Reshaping a minibinder against a DUF3173 protein

The surface this binder covers is a patchwork of helices and loops, with hydrophobic side chains, some polar ones and an acidic tail alongside. It belongs to a DUF3173 domain-containing protein from Lactobacillales. All structures and binding effects here are computed predictions, not experimental findings.

The target, possibly one domain of the full protein: MQSSVVTKEELIRMGFRPNQAKTILHEARQIMVKNGKKYWANPRLQVAPRAIIEDVILGIPLDKGDNDDCN

The starting minibinder, 86 residues long: NEPASEEEIRELRRTVRRFRRAIKRGDIRRARRIQRRMAKKNPKAGRVMEDTIRRAKKIRSKRKLRSLAVPFQYEMRMIIKRMEQQ

Here is the predicted structure of the unmutated complex.
Amino acid sequence: MQSSVVTKEELIRMGFRPNQAKTILHEARQIMVKNGKKYWANPRLQVAPRAIIEDVILGIPLDKGDNDDCN
Amino acid sequence: NEPASEEEIRELRRTVRRFRRAIKRGDIRRARRIQRRMAKKNPKAGRVMEDTIRRAKKIRSKRKLRSLAVPFQYEMRMIIKRMEQQ
């Protein structure tokens, strides 16, 4: 069960450094802005879309069950 | 025009996959072997692998080892992206 948005804390828990986490979230929000979703231009936002992070920025899933629950 | 970039990038991607698998399994000896070879060819990539090994050695949870592969992948994608632009 995963949220549609990702927090800085979630990325840090995964092992990203704080500056990396901040950059990733910012980049994901900027991708949304480029796609016409102006809500994501709000500098007070602390989250970013999970799908953008996984599909566009990383190219792999974030989830902890990456290989754990694969039977 | 830069043909070394294409073949070099493909080889780098293969090496990244092998390293990532080793980290996920906690196989530090294999990860170190890959890292040492990478440090000779691509010092920046070698430093990322070295850092990842140091962090992996402190992790006892298999789940956290798998999670560590994600920031490693991010760092490597940044390096590859830069190489593709040269």
């Amino acid at each position: 069960m995963q949220s549609s948005v990702v927090t800085k804390e979630e990325l840090i828990r995964m092992g990203f450094r704080p500056n990396q986490a901040k950059t990733i979230l910012h980049e994901a929000r900027q991708i949304m802005v480029k796609n016409g979703k102006k809500y994501w231009a709000n500098p007070r936002l602390q989250v970013a879309p999970r799908a953008i992070i996984e599909d566009v920025i990383l190219g792999i899933p974030l989830d902890k069950g990456d290989n754990d629950d694969c039977n | 025009n830069e043909p070394a970039s294409e073949e070099e990038i493909r080889e780098l991607r293969r090496t990244v996959r092998r390293f990532r698998r080793a980290i996920k399994r906690g196989d530090i000896r294999r990860a170190r072997r890959i890292q040492r070879r990478m440090a000779k060819k691509n010092p920046k990539a070698g430093r990322v692998m070295e850092d990842t090994i140091r962090r992996a050695k402190k992790i006892r949870s298999k789940r956290k080892l798998r999670s560590l592969a994600v920031p490693f992948q991010y760092e490597m994608r940044m390096i590859i992206k830069r190489m593709e632009q040269q």

The binder meets the target mainly through its fourth helix. There, Val70, Pro71 and Tyr74 lie around target Phe16, while Arg63 pairs with target Asp68. Each round makes swaps in the best binder so far, called the reference.

Round 1. Would E2L+V70I+R77N outcompete the starting design for the target?

Result: Yes, it is predicted to, and it becomes the reference. Ile70 keeps valine's contacts with target Met14 and Phe16, and the longer side chain also reaches Leu62 and Asp63. Asn77 gives up arginine's packing on target Leu58 but still hydrogen-bonds to the backbone there and at Ile57. Binder position 2 makes no lasting contact. Fuller packing may explain the gain, though no swap is tested alone.

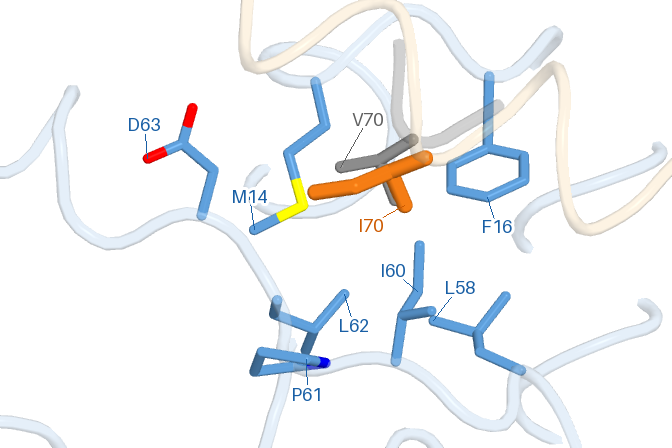
V70I, with the old side chain gray, the new one orange, and target residues including Met14, Phe16 and Leu62 blue. Throughout, dashed lines are the polar contacts of just the one model drawn; some don't hold up in repeat predictions, and the text doesn't count them.

Round 2. What's the binding verdict on S67N+I79V?

Result: Favorable, with stronger predicted binding, so both swaps stay. Ser67 only grazes target Met14 and Asp63, whereas the larger asparagine settles against Met14. That closer fit may help, but binder position 79, off the interface, could contribute too.

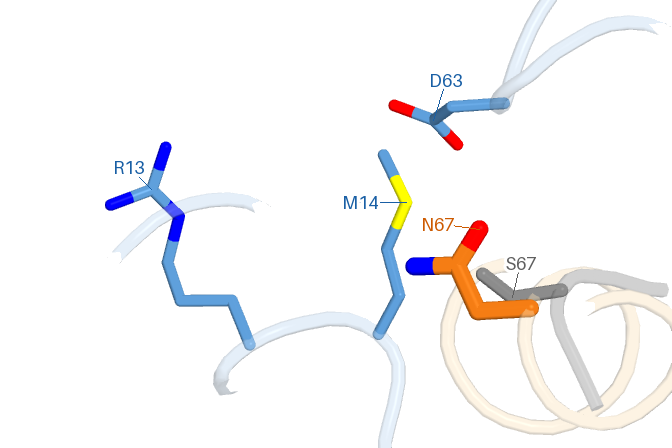
S67N beside target Arg13, Met14 and Asp63.

Round 3. What's the call on R66V+N67G: keep, cut or indifferent?

Result: Cut; modelled binding worsens sharply. Arg66 brushes target Asp63 and Asp66, while valine merely skims Gly65. Gly67 loses the packing against target Met14. Removing a positive charge near acidic residues could hurt, as could putting flexible glycine in a helix.

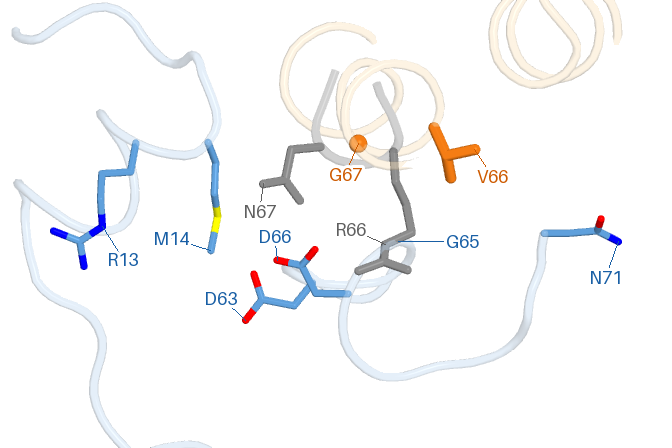
R66V+N67G near target Met14, Asp63, Gly65 and Asp66.

Round 4. Where does M38E+K62P+P71N+E84K stand relative to the reference?

Result: Ahead in predicted binding, and all four swaps carry forward. Of these binder positions, only 71 steadily touches the target, its packing narrowing from Met14, Gly15 and Phe16 to Phe16. Elsewhere, Ile70 gains target Ile60 and Tyr74 gains target Gln20, although Arg55 loses its hydrogen bond to target Gly15 and nears the like-charged Arg17. Removing a mid-helix proline may let the helix seat better.

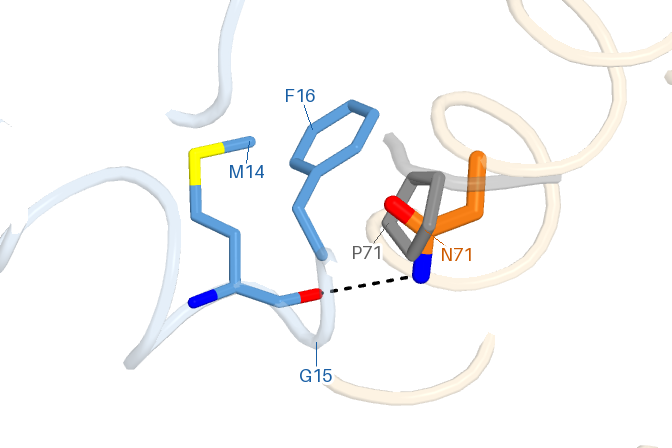
P71N beside target Met14, Gly15 and Phe16.

Round 5. Would F72T+M76Q beat the reference for the target?

Result: Yes, it is expected to, and it takes over as the reference. Neither position holds a steady contact before or after. Nearby, Asn71 picks up target Gly15 and Ile70 lets go of target Met14. Polar side chains may suit these sites better, but the contacts don't explain the gain.

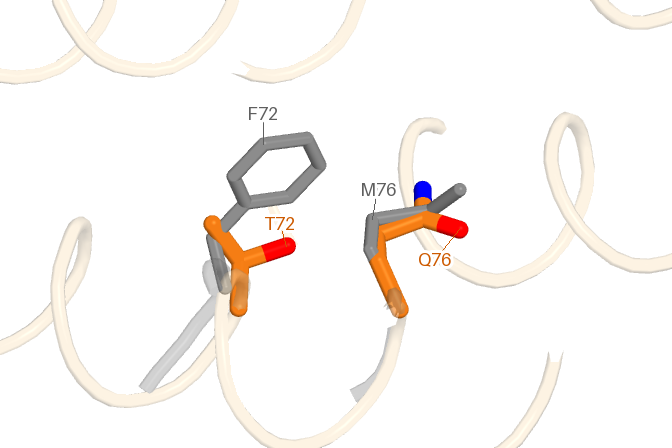
F72T+M76Q, with no target residue close enough to draw.

Round 6. What's the verdict on Y74H+E75A?

Result: Unfavorable, with far weaker predicted binding. In the reference, Tyr74 nestles among target Phe16, Gln20, Ile24, Ile57 and Leu58, and Glu75 hydrogen-bonds to target Gln20. The variant cannot be placed reliably. Histidine is smaller and probably a poorer match for that greasy patch, while alanine's side chain cannot hydrogen-bond.

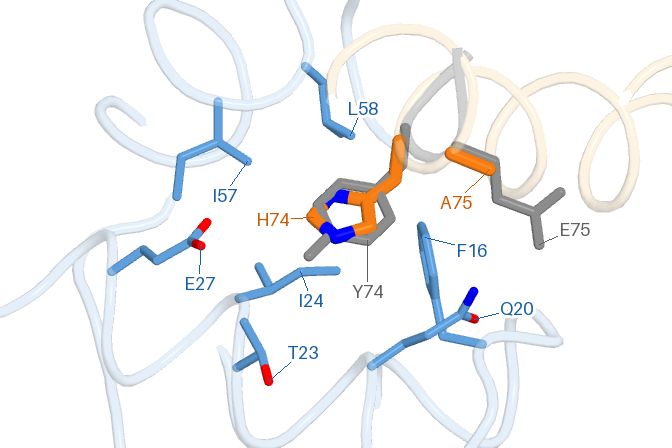
Y74H+E75A laid onto the reference pose, near target Phe16, Gln20 and Ile24.

Round 7. Keep, cut or indifferent on I70R+N71I?

Result: Indifferent; computed binding is about flat, so the reference stays. Arg70 loses target Phe16 and Asp63 but still packs against Ile60 and Leu62, adding hydrogen bonds to the backbone of Pro61 and Leu62. Ile71 rests on target Gly15 and Phe16 without asparagine's bond to the Met14 backbone. The binder shifts, and Arg66 loses its salt bridge to target Asp63. Gains and losses may cancel.

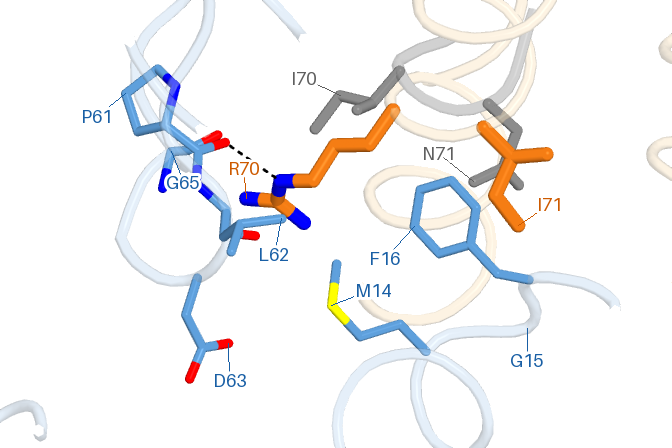
I70R+N71I beside target Gly15, Phe16, Pro61 and Leu62.

Round 8. Where does S61I+P62K+Y74T land against the reference?

Result: Far behind in predicted binding, with no dependable bound structure. Binder positions 61 and 62 have no steady contact to lose. Threonine is probably too short to replace the Tyr74 ring between target Phe16 and Leu58, though the other swaps could disturb the start of the helix.

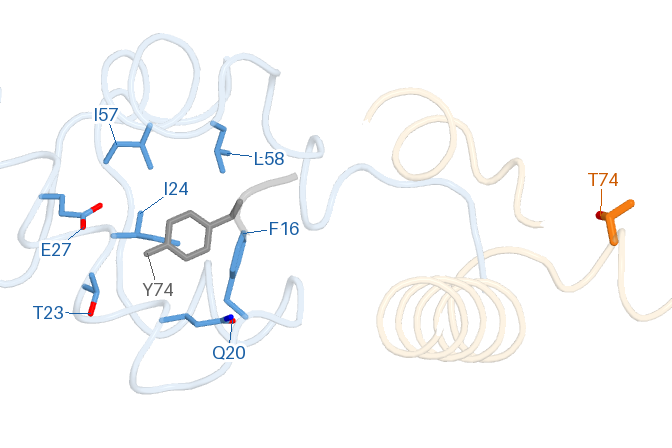
Y74T laid onto the reference pose, facing target Phe16, Ile24 and Leu58.

Round 9. Would Q73R+E75F outcompete the reference?

Result: No, it is predicted to lose badly, and its placement is uncertain. In the reference, Gln73 leans on target Ile60 and Glu75 bonds to target Gln20. Phenylalanine cannot make that hydrogen bond, and arginine brings a charge beside a hydrophobic residue. Either could matter.

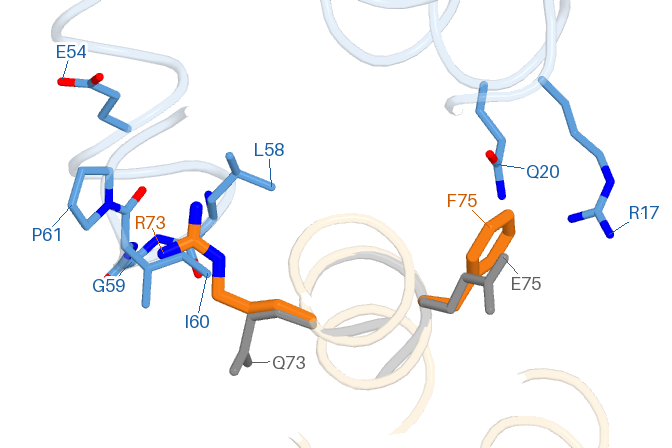
Q73R+E75F laid onto the reference pose, near target Arg17, Gln20 and Ile60.

Round 10. What's the binding verdict on R20P+R63H+R66E+Y74F?

Result: Unfavorable; expected binding is far weaker, and no convincing complex emerges. The swaps remove Arg20, which rests on target Ile60, and Arg63 and Arg66, which form salt bridges with target Asp63. Tyr74 also loses its hydroxyl, and proline may distort the binder's first helix. These possible causes cannot be separated.

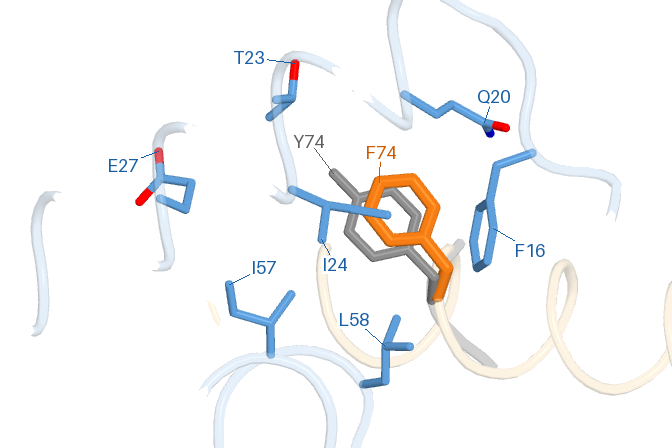
Y74F among target Phe16, Gln20, Ile24 and Leu58.

Round 11. Is S61P+R63E a keep, a cut or neither?

Result: Cut; predicted binding falls steeply, leaving no trustworthy pose. Arg63 normally pairs with target Asp63 and lies against Asp68, so glutamate would probably be repelled by this acidic stretch. Ser61 has no steady contact, but proline could reshape its loop.

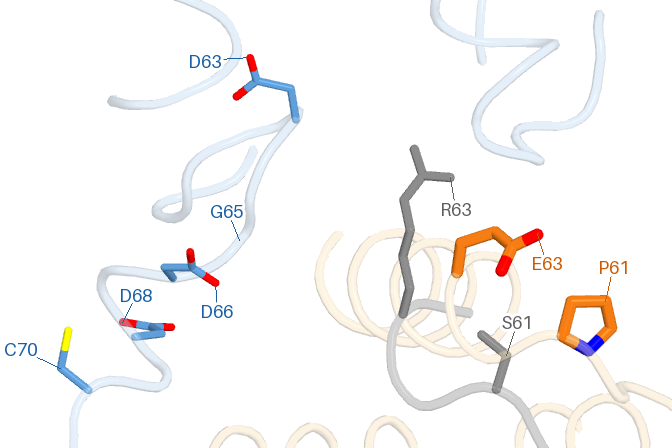
S61P+R63E near target Asp63, Asp66 and Asp68.

Round 12. How does S61F+I70M+Y74F+E75H compare with the reference?

Result: Far behind in modelled binding. The binder docks differently. Met70 leaves isoleucine's site for target Ile24, Phe74 lies against target Phe16, Leu58 and Ile60, and His75 only grazes target Ile60, without the bond to Gln20. Binder position 61 stays off the interface. Together, the swaps seem to spoil the original fit.

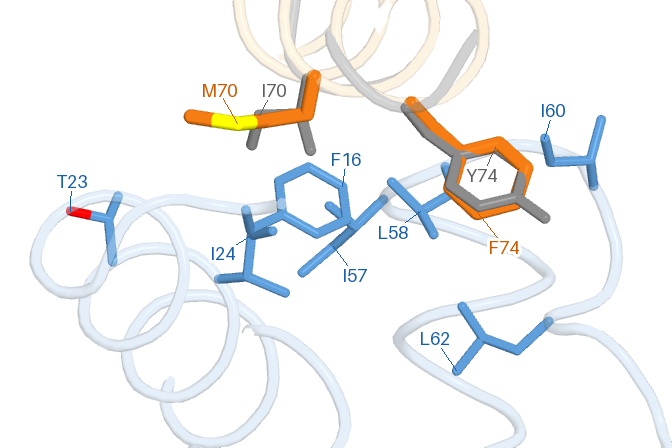
I70M+Y74F, with the old binder laid onto the new pose, near target Phe16, Ile24 and Ile60.

Round 13. Would N67Y+I70K+Y74L+N77L win the target from the reference?

Result: No, it is expected to lose by a wide margin, and no clear binding position emerges. Leu74 lacks the aromatic ring, and the Leu77 side chain cannot bond to the backbone of target Ile57 and Leu58. Tyr67 adds bulk by target Met14, and Lys70 adds charge by target Phe16. Any of these could contribute.

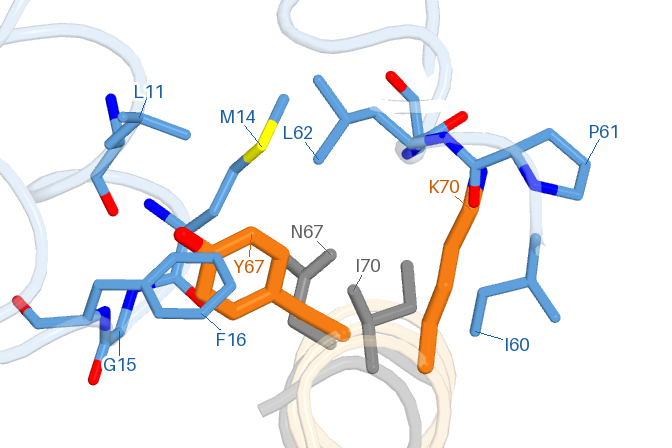
N67Y+I70K laid onto the reference pose, near target Met14, Phe16 and Leu62.

Round 14. What's the verdict on R66L+Y74F?

Result: Unfavorable, with much weaker computed binding. Leu66 cannot form the salt bridge to target Asp63, while Phe74 keeps tyrosine's neighbors. The binder shifts, and Asn71 trades target Met14 and Gly15 for a hydrogen bond to Gln20. Round 7 loses the same bridge at no net cost, so the missing hydroxyl or the charge itself may matter.

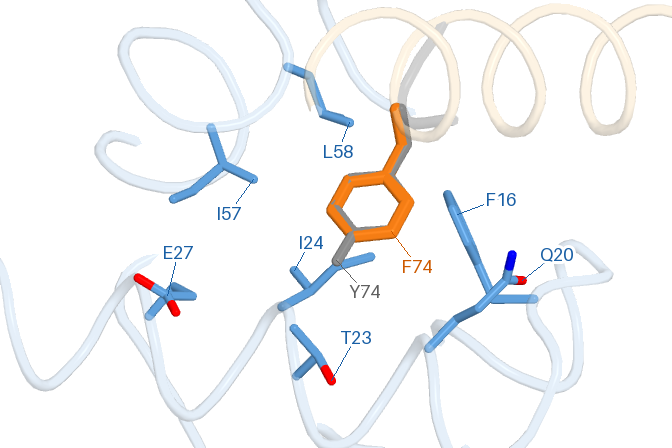
Y74F beside target Phe16, Gln20, Ile24 and Glu27.

Round 15. What's the call on L2E+I59L+I70P+Q73N: keep, cut or indifferent?

Result: Cut; predicted binding is far worse, and the pose is unresolved. Binder positions 2 and 59 have no steady contacts in the reference. Proline probably disrupts the helix where Ile70 meets target Phe16, Ile60 and Leu62, and the shorter Asn73 may not reach target Ile60.

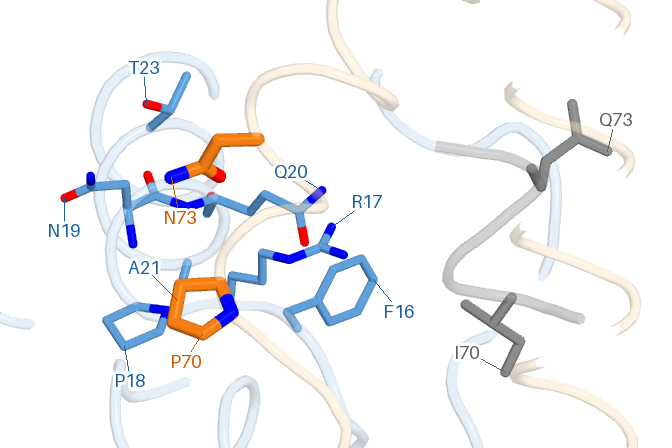
I70P+Q73N laid onto the reference pose, with target Phe16, Arg17 and Gln20.

Round 16. Where does I70A+N77I stand relative to the reference?

Result: Far behind in expected binding, with no reliable docking. Alanine offers little of Ile70's bulk to target Phe16, Ile60 and Leu62. Ile77 lacks the amide that bonds to the backbone of target Ile57 and Leu58. Both losses are plausible causes.

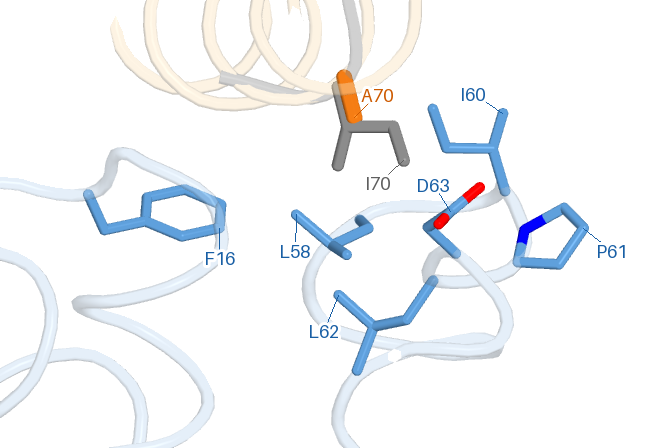
I70A laid onto the reference pose, facing target Phe16, Ile60 and Leu62.

Round 17. Would R63Q+R66E+Q73M+E75Y outcompete the reference?

Result: No, it is predicted to lose heavily, and its bound arrangement is unclear. The arginines that pair with target Asp63 become neutral and negative, probably turning attraction into repulsion. The other swaps replace the partners of target Ile60 and Gln20, so charge may not be the whole story.

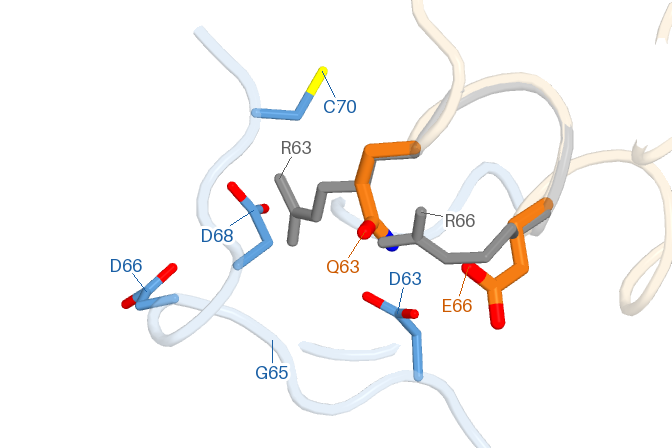
R63Q+R66E laid onto the reference pose, near target Asp63, Asp66 and Asp68.

Round 18. What's the binding verdict on N71K+Q73H+Y74W?

Result: Unfavorable, with far weaker predicted binding. Lys71 and His73 bond to the backbone of target Gly15 and Leu58 respectively, and Lys81 gains a salt bridge to target Glu27. But Trp74 loses target Ile57, Ile70 trades target Phe16 for Met14, and Glu75 releases target Gln20. The larger ring may unsettle the packing, though the contacts don't explain so large a drop.

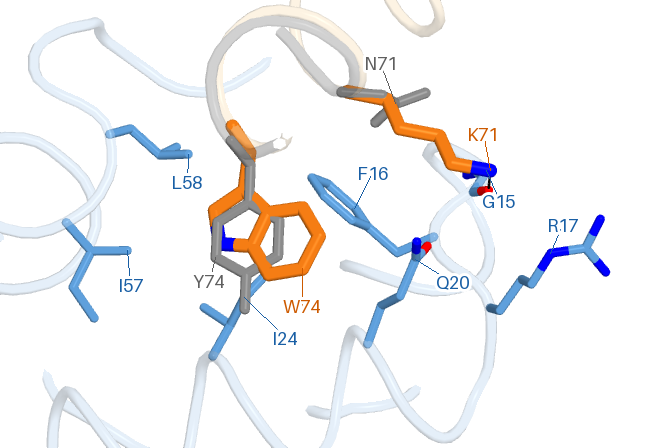
N71K+Y74W beside target Gly15, Phe16, Gln20 and Leu58.

The best design overall comes from round 5 and carries E2L+M38E+K62P+S67N+V70I+P71N+F72T+M76Q+R77N+I79V+E84K. It is predicted to bind far better than the start, with a confidently modelled interface.

Its sequence: NLPASEEEIRELRRTVRRFRRAIKRGDIRRARRIQRREAKKNPKAGRVMEDTIRRAKKIRSPRKLRNLAINTQYEQNMVIKRMKQQ

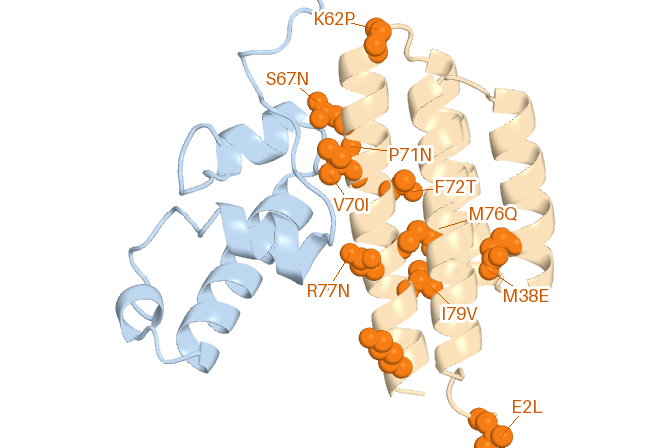
The final complex, with the target pale blue, the binder pale orange and side chains that differ from the start as orange spheres.

For this target, the predictions favor a helix with a hydrophobic center and polar edges. At the center is binder Tyr74, among target Phe16, Gln20, Ile24, Ile57 and Leu58. Every variant replacing it fares far worse, even with phenylalanine or tryptophan, though each carries other swaps too. Binder position 70 suits a side chain large enough to reach target Ile60 and Leu62: isoleucine, or arginine when paired with N71I.

Around that center, the favored design has Arg63 and Arg66 facing the target's acidic tail, Asn67 against target Met14, and Arg20 and Gln73 against target Ile60. Its hydrogen bonds run from Asn71 and Asn77 to the target backbone, and from Glu75 to target Gln20. Off the interface, the polar pair Thr72 and Gln76 is preferred to the hydrophobic originals.

The predictions argue against acidic residues at binder positions 63 and 66, glycine or proline in the middle of the binding helix, a small side chain at 70, and hydrophobic replacements at 75 and 77. Because the swaps come in groups, each of these preferences remains an inference.